Scientist: The target is a ribbon-helix-helix domain-containing protein from Alphaproteobacteria.

Target sequence: MTYLHTSTLAPDHLHGGSPRPNPASTGRRLKRNVCVGNRRTTIVLEAYVWDCIDSMLSRENVTLDAFCNMVETARRHSSMASSARLVVLAYFRLL

Starting nanobody, numbered sequentially along the chain: EVQLVESGGGVVQPGGSLRLSCVASRISSMILEMAWYRQTPGNQRDWLATINLIGFTNYADSVKGRFTVSRDNAKNTVYLQMNSLRPEDTALYYCRDELRGYWGQGTLVTVSS

In silico complex, binder last:
């Protein structure tokens, strides 16, 4: 029995990624695959930004795919990453 | 949890204007994307307009140029400004938390002479 095999945190109660970035990686960019419309796409954001997104999604009971679809339909000329960053920033500013 | 309350419906003459409001009951709970819909008896609810937390908007072609959605995040309120109203705009108007699927109770708009 290995530690990785018997972890007390199963992946299925995480929000589609690691919820606990280490301090050295707060600026490290991480990839996530999401479904947006009919396509799969990859979004790259800083680990800290993913942490903030995961927190927002958990608090509001919203899936990552739903959030990303909302961002995609609204972004106009900005990248998905830039637009997602703005929404999560606005969210925490308004708390 | 979020409760949505629409208001501002009423009777207006063709060509008139009306502003609907949708208030979310909890300030600490955010509506990331809010939409307006309308429904006539016997028909499905038709999507009209959407606004997200940072103010980006989309509109159905049938109302584009006549209706404007806006939001005041400090009041947790979304508005639908309806101009150049026509008899076919007569309907029950709903707001919806798009990402969580919560509906308000609806507010009636009647456009008639």
């Amino acid at each position: 029995m290995t530690y990785l095999h018997t972890s007390t945190l199963a992946p299925d109660h995480l929000h589609g990624g690691s919820p606990r970035p280490n301090p050295a990686s707060t600026g490290r960019r991480l990839k996530r695959n999401v479904c947006v419309g009919n396509r799969r796409t990859t979004i790259v954001l800083e680990a800290y930004v993913w942490d903030c997104i995961d927190s927002m999604l958990s608090r509001e009971n919203v899936t990552l795919d739903a959030f990303c679809n909302m961002v995609e339909t609204a972004r106009r000329h900005s990248s998905m990453a830039s637009s997602a960053r703005l929404v999560v920033l606005a969210y925490f500013r308004l708390l | 949890e979020v409760q949505l309350v629409e208001s501002g419906g009423g009777v207006v003459q063709p060509g008139g204007s009306l502003r609907l409001s949708c208030v979310a009951s909890r300030i600490s709970s955010m509506i990331l994307e809010m939409a307006w819909y309308r429904q006539t008896p016997g028909n499905q609810r038709d999507w009209l307009a959407t606004i997200n937390l940072i103010g980006f908007t989309n509109y159905a072609d049938s109302v584009k140029g006549r209706f404007t959605v806006s939001r005041d995040n400090a009041k947790n309120t979304v508005y639908l400004q309806m101009n150049s109203l026509r008899p076919e705009d007569t309907a029950l108007y709903y707001c919806r938390d798009e990402l969580r699927g919560y509906w308000g109770q609806g507010t009636l708009v009647t456009v008639s002479s």

The structures here are computed, so every effect on binding is a prediction rather than a measurement.

What does L53W/R100H do to the starting binder?

Colleague: It is predicted to be very damaging. The binder's L53, in CDR2, rests against target A90, Y91 and L94, whereas tryptophan lies against M70, A74 and V87, and the pose shifts. In CDR3, histidine keeps a hydrogen bond to target E60 but loses arginine's salt bridge. Either mutation could be responsible, and the starting design stays.

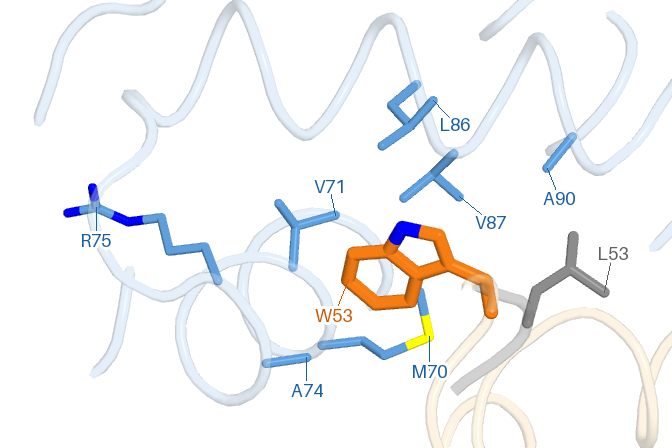
L53W near target M70, A74 and V87, with the old side chain gray, the new one orange and target residues blue. Dashes in these pictures mark polar contacts in a single prediction; only those that persist from model to model count as bonds in the text.

Scientist: How does S29R/L99N fare?

Colleague: Predicted affinity is lower. Arginine in CDR1 leans on target E60 without the hydrogen bond that serine makes. In CDR3, leucine covers target V62 and M70, while asparagine only grazes V62. A polar amide is probably a poor partner for that greasy patch, though the two effects can't be separated.

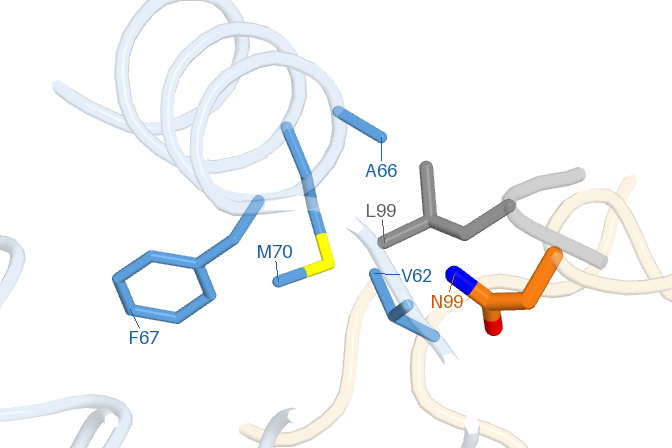
L99N beside target V62, A66, F67 and M70.

Scientist: And L53P/F56A, both in CDR2?

Colleague: That comes out far behind in the prediction, with no reliable pose. The mutations remove the leucine that meets target A90, Y91 and L94 and the ring that covers A74 and R75. Proline may also distort the loop, but there are no trustworthy new contacts to inspect.

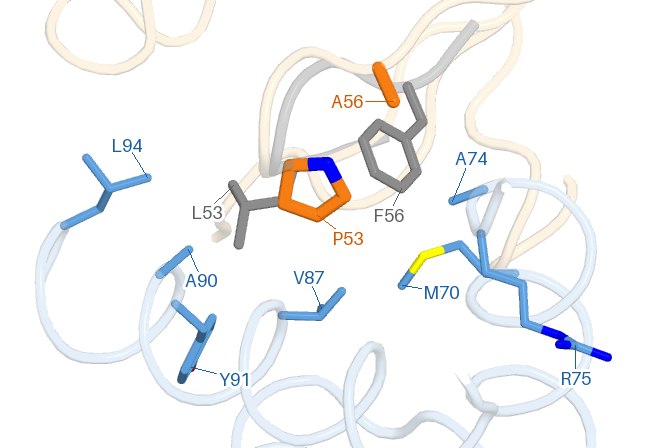
L53P and F56A with target A74, R75, A90, Y91 and L94.

Scientist: What happens with T57Q/R100K?

Colleague: The pair is predicted to be tolerated, with no gain, so it isn't kept. Lysine preserves the salt bridge to target E60 and the contact with V62, although the hydrogen bond to E60's backbone goes. Glutamine only brushes target R76, losing the hydrogen bond made by the backbone of binder T57. Both hydrogen bonds appear dispensable here.

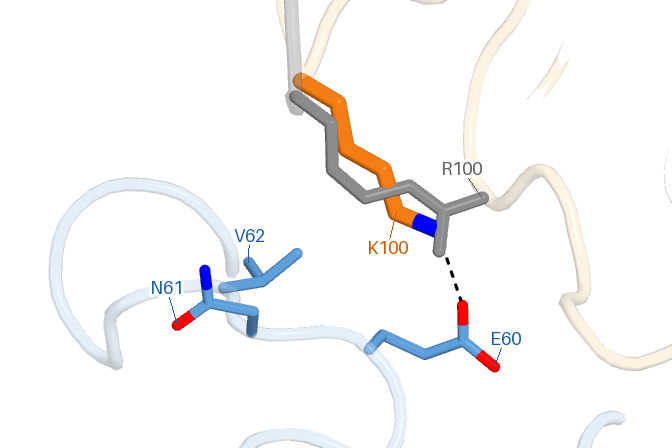
R100K next to target E60, N61 and V62.

Scientist: What about I54A/F56Y/L99M?

Colleague: Predicted affinity is about the same. Alanine still reaches target L86 and V87, as isoleucine does. Tyrosine gives up target R75 but hydrogen-bonds to S83, and methionine adds A66 and F67 to leucine's contacts. The new contacts bring no net benefit, so the starting design remains the best design so far.

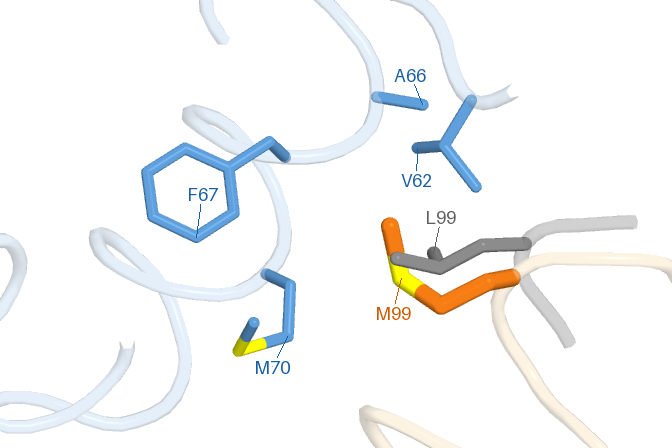
L99M against target V62, A66, F67 and M70.

Scientist: How does the binder respond to E33I/N52K?

Colleague: It is predicted to bind far worse, and no dependable pose emerges. Both original residues, E33 in CDR1 and N52 in CDR2, touch target M70. A charged lysine beside that hydrophobic side chain is a plausible problem, but the isoleucine could also contribute.

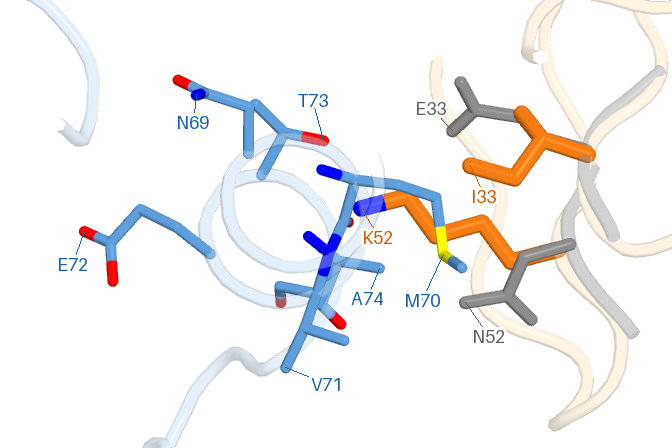
N52K and E33I, with the variant laid onto the earlier design's pose, near target M70, V71, T73 and A74.

Scientist: What does I54A/T57K give?

Colleague: It comes out level in the prediction and isn't carried forward. Alanine again retains target L86 and V87, suggesting that isoleucine's bulk is unnecessary in this setting. Lysine, like the earlier glutamine, loses the backbone hydrogen bond to target R76. The binder's F56 also trades contact with target R75 for S83.

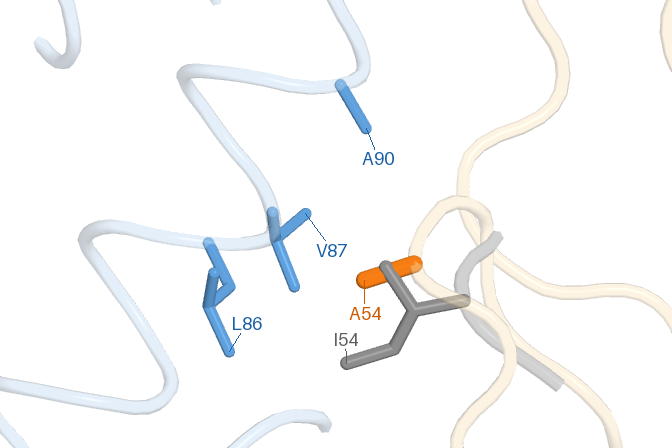
I54A beside target L86, V87 and A90.

Scientist: And F56L/L99I/R100S?

Colleague: That is computed to be highly unfavorable, with no convincing pose. It removes the aromatic ring over target A74 and R75, reshapes the side chain on V62 and M70, and takes away the positive charge facing E60. The loss can't be assigned to any one of them.

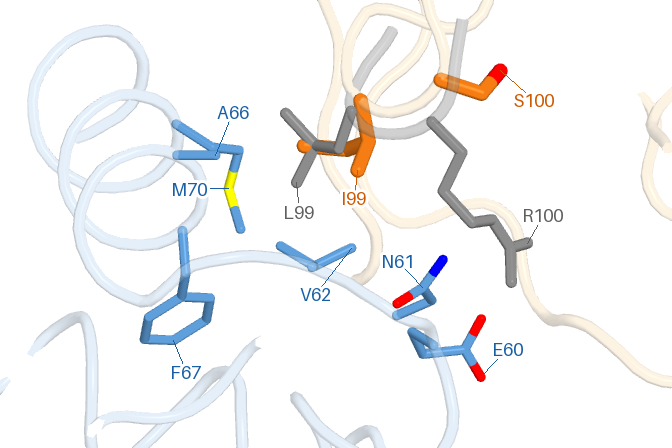
L99I and R100S near target E60, V62 and M70.

Scientist: What is the effect of M30I/N52L/G55V?

Colleague: It is predicted to be advantageous and becomes the best design so far. Leucine at binder position 52 extends asparagine's contact with target M70 to A74 and V87. Valine, where glycine has no steady contact, takes over target L86 and V87 from the binder's I54, which now meets L94. In CDR1, I30 keeps target Y91 and L94 but loses L95 and a backbone hydrogen bond to E60. Fuller coverage of the hydrophobic helical surface probably explains the combined gain.

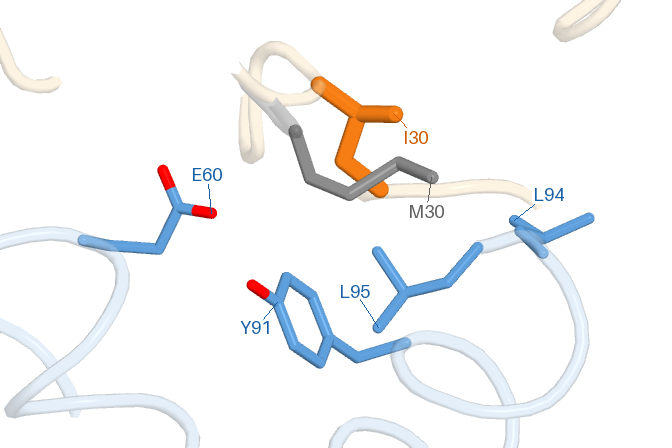
M30I with target E60, Y91, L94 and L95.

Scientist: Building on that, what does I54L/V55G/L99M do?

Colleague: Predicted affinity is much lower. Glycine gives up target L86 and V87, and L54 moves from L94 to cover them and A90. The binder's L52 and L53 both lose target V87. Methionine adds contacts, and it belongs to a tolerated combination earlier, so I suspect the rearranged CDR2.

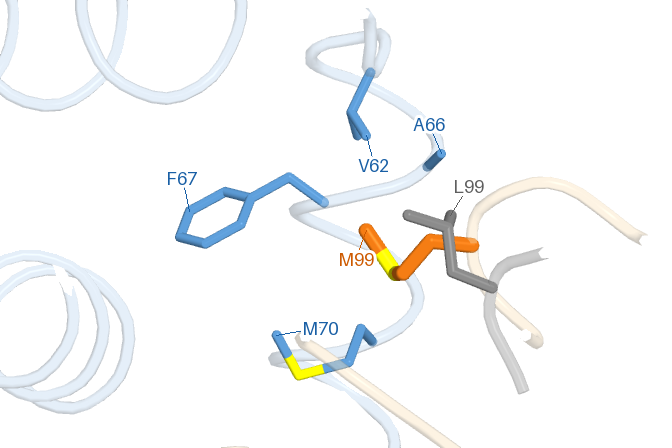
L99M alongside target V62, A66, F67 and M70.

Scientist: How about S29R/L52F/L53E?

Colleague: It falls far behind in the prediction. Phenylalanine reaches further than leucine, adding target F67 and V71, but glutamate loses L94 and puts a charge against V87, A90 and Y91. Burying a carboxylate on such a surface is usually costly. Arginine again lacks serine's hydrogen bond to target E60, so there are several possible causes.

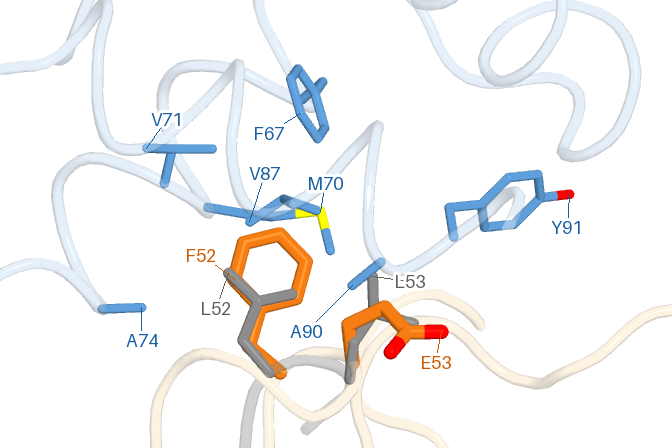
L52F and L53E among target F67, M70, V71, V87, A90 and Y91.

Scientist: What comes of L53M/L99T?

Colleague: The variant is predicted to bind much worse. Methionine leaves target A90, Y91 and L94 for F67, M70 and V71, while threonine loses V62 and finds no steady partner. The pose shifts, and the binder's L32 and E33 come off target M70. As with tryptophan, this hints that hydrophobicity alone isn't enough at position 53.

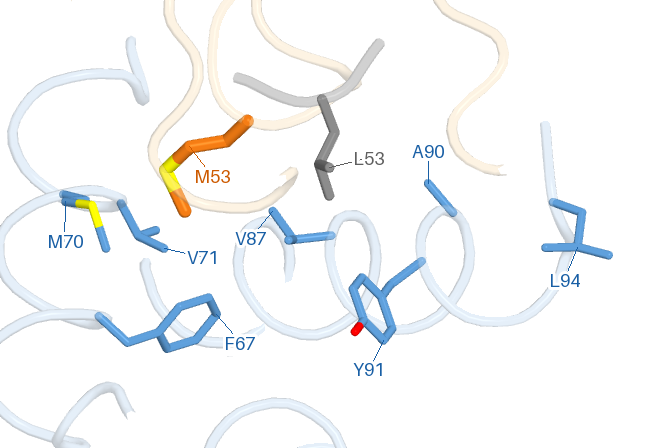
L53M with target F67, M70, V71, V87, A90, Y91 and L94.

Scientist: And M34L/I54D?

Colleague: That comes out ahead in the prediction, and both mutations are carried forward. Aspartate keeps isoleucine's contact with target L94 and adds a salt bridge to R93, so this charge has a partner. The binder's L32 also gains target E60. Neither residue at binder position 34 steadily touches the target, which makes the salt bridge the likelier explanation, although an indirect effect of L34 is possible.

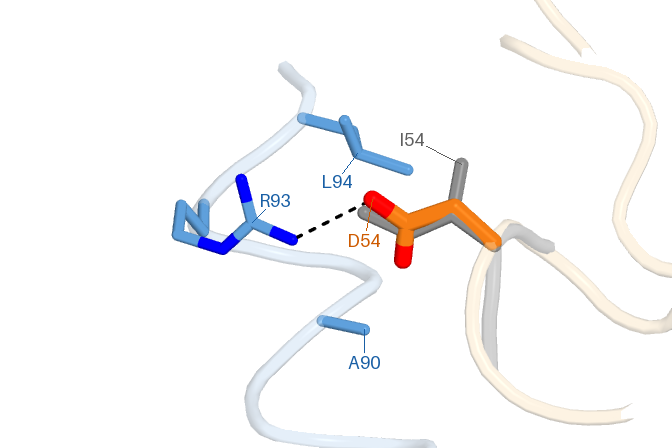
I54D beside target A90, R93 and L94.

Scientist: What does the next step, I30S/L32Y/F56Y, do?

Colleague: It is predicted to be severely damaging. Serine loses isoleucine's packing on target Y91 and L94, and Y32 holds none of leucine's contacts with E60, M70 and Y91. The binder's R100 also loses its hydrogen bond to E60's backbone. Y56 keeps phenylalanine's contacts and adds a hydrogen bond to target S83, so the CDR1 mutations look more suspect.

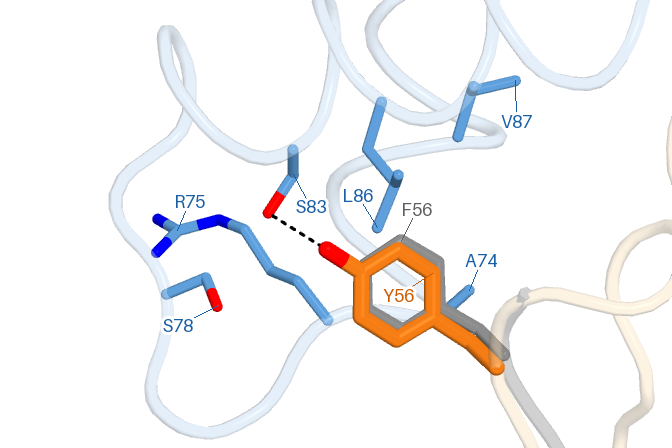
F56Y near target A74, R75, S83 and V87.

Scientist: What about D54I/R100Y?

Colleague: Predicted affinity drops sharply. Isoleucine still touches target L94 but can't form a salt bridge with R93. Tyrosine keeps a hydrogen bond to the backbone of target E60 but offers no positive charge. Losing both salt bridges together probably accounts for the drop.

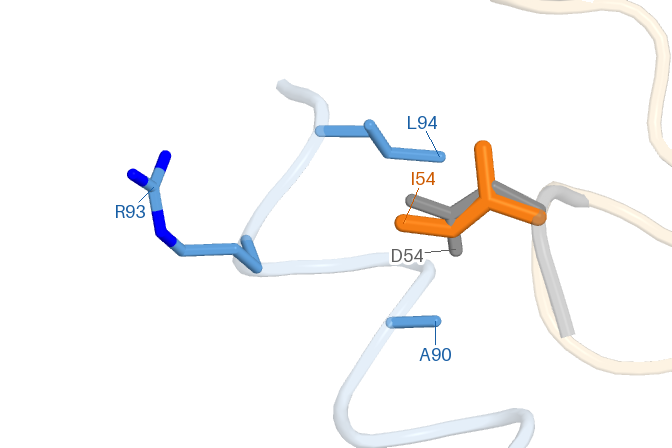
D54I next to target A90, R93 and L94.

Scientist: How does D54G/F56Y turn out?

Colleague: It is computed to be strongly unfavorable. Glycine loses target R93 and L94, and the neighboring binder L53 slips off A90 and L94. Tyrosine again keeps the ring's contacts and hydrogen-bonds to target S83, without rescuing the design. I infer that D54 may help position the loop as well as supply a charge.

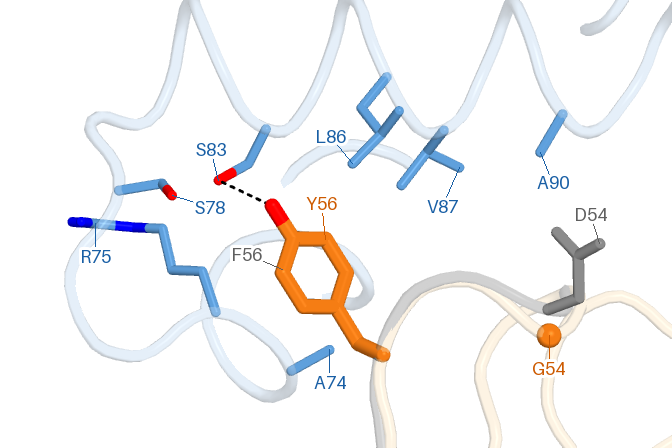
F56Y and D54G with target A74, R75, S83, V87 and A90.

Scientist: And I30G/L32V/L53I?

Colleague: That is predicted to bind far worse. Glycine abandons target Y91 and L94, the shorter valine loses M70, and isoleucine keeps A90 and Y91 but loses V87 and L94. The binder's L52 also comes away from target M70. Packing thins at several places, so even the conservative mutations may contribute.

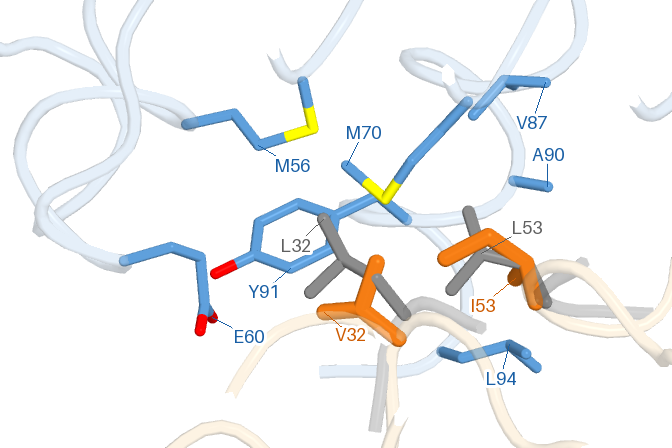
L53I and L32V near target E60, M70, V87, A90, Y91 and L94.

Scientist: What happens with L32I/E33Y in CDR1?

Colleague: Predicted affinity is higher, making this the best design so far. Isoleucine retains target E60, M70 and Y91 and adds M56. Tyrosine touches M70 as glutamate does, but an aromatic ring generally suits methionine better than a carboxylate. The binder's L99 also regains target M70. Better packing around that methionine is a reasonable explanation for the pair.

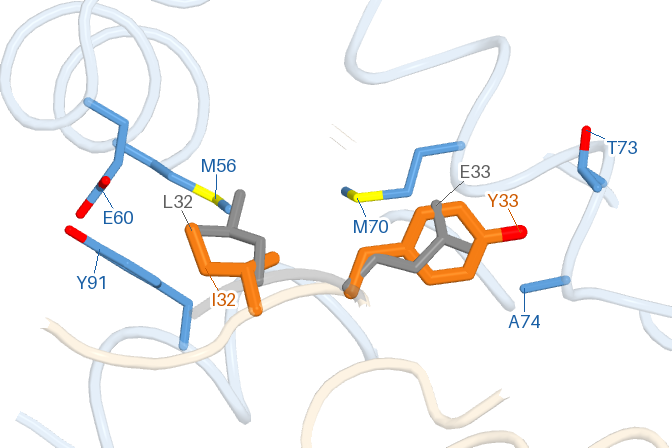
L32I and E33Y with target M56, E60, M70 and Y91.

Scientist: What does I30V/D54Q/N58I do?

Colleague: It ends up far behind in the prediction. Valine loses target Y91 and only skims L94 and L95, while neutral glutamine holds neither R93 nor L94. In CDR2, isoleucine rests on target T73, A74 and R76, but can't replace asparagine's hydrogen bonds to R76 and the A74 backbone. Each mutation gives something up, and none is kept.

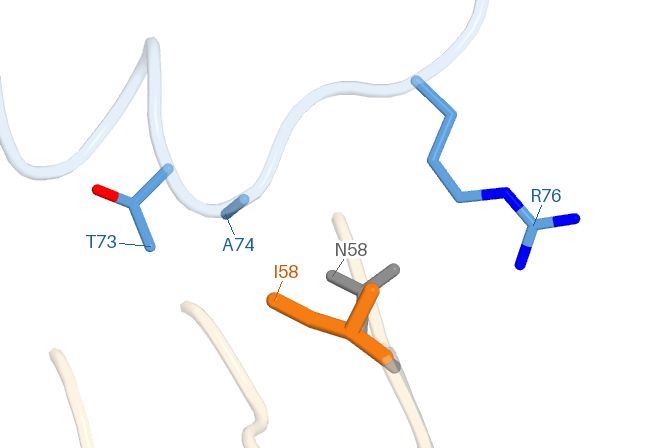
N58I beside target T73, A74 and R76.

Scientist: Which design is best overall?

Colleague: The one carrying M30I/L32I/E33Y/M34L/N52L/I54D/G55V. It is predicted to bind far better than the start, and its interface is modeled with confidence.

Final sequence: EVQLVESGGGVVQPGGSLRLSCVASRISSIIIYLAWYRQTPGNQRDWLATILLDVFTNYADSVKGRFTVSRDNAKNTVYLQMNSLRPEDTALYYCRDELRGYWGQGTLVTVSS

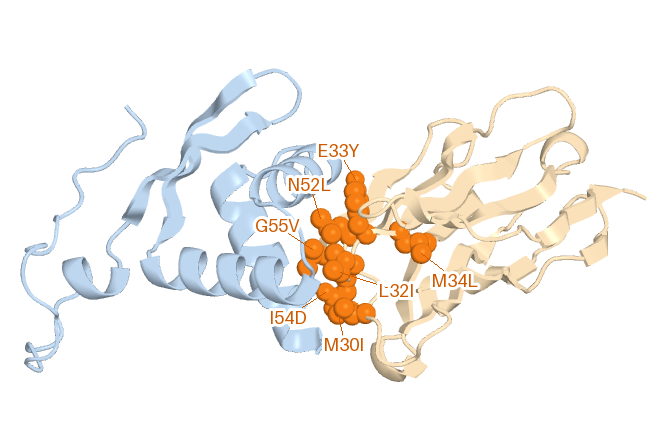
The whole final complex, with the target pale blue, the binder pale orange and side chains that differ from the start as orange spheres.

Scientist: So what does this target want from a binder?

Colleague: The predictions favor well-fitted hydrophobic side chains over target M70, V87, Y91 and L94. In the binder, that means isoleucines at 30 and 32, tyrosine at 33, leucines at 52 and 53, and valine at 55. They also favor an aromatic ring at 56 over target A74 and R75, and leucine or perhaps methionine at 99 against V62 and M70.

Around that core, they favor complementary charges: aspartate at binder position 54 for target R93, and arginine or possibly lysine at 100 for E60. The binder's N58 supplies hydrogen bonds near target R76, while position 57 appears forgiving.

The things to avoid are shrinking binder residue 30, putting charges on the hydrophobic core or small polar residues at 99, removing either salt bridge, and replacing L53, since every variant that does so is predicted to bind far worse. These mutations come in combinations, so the overall pattern is firmer than any single assignment.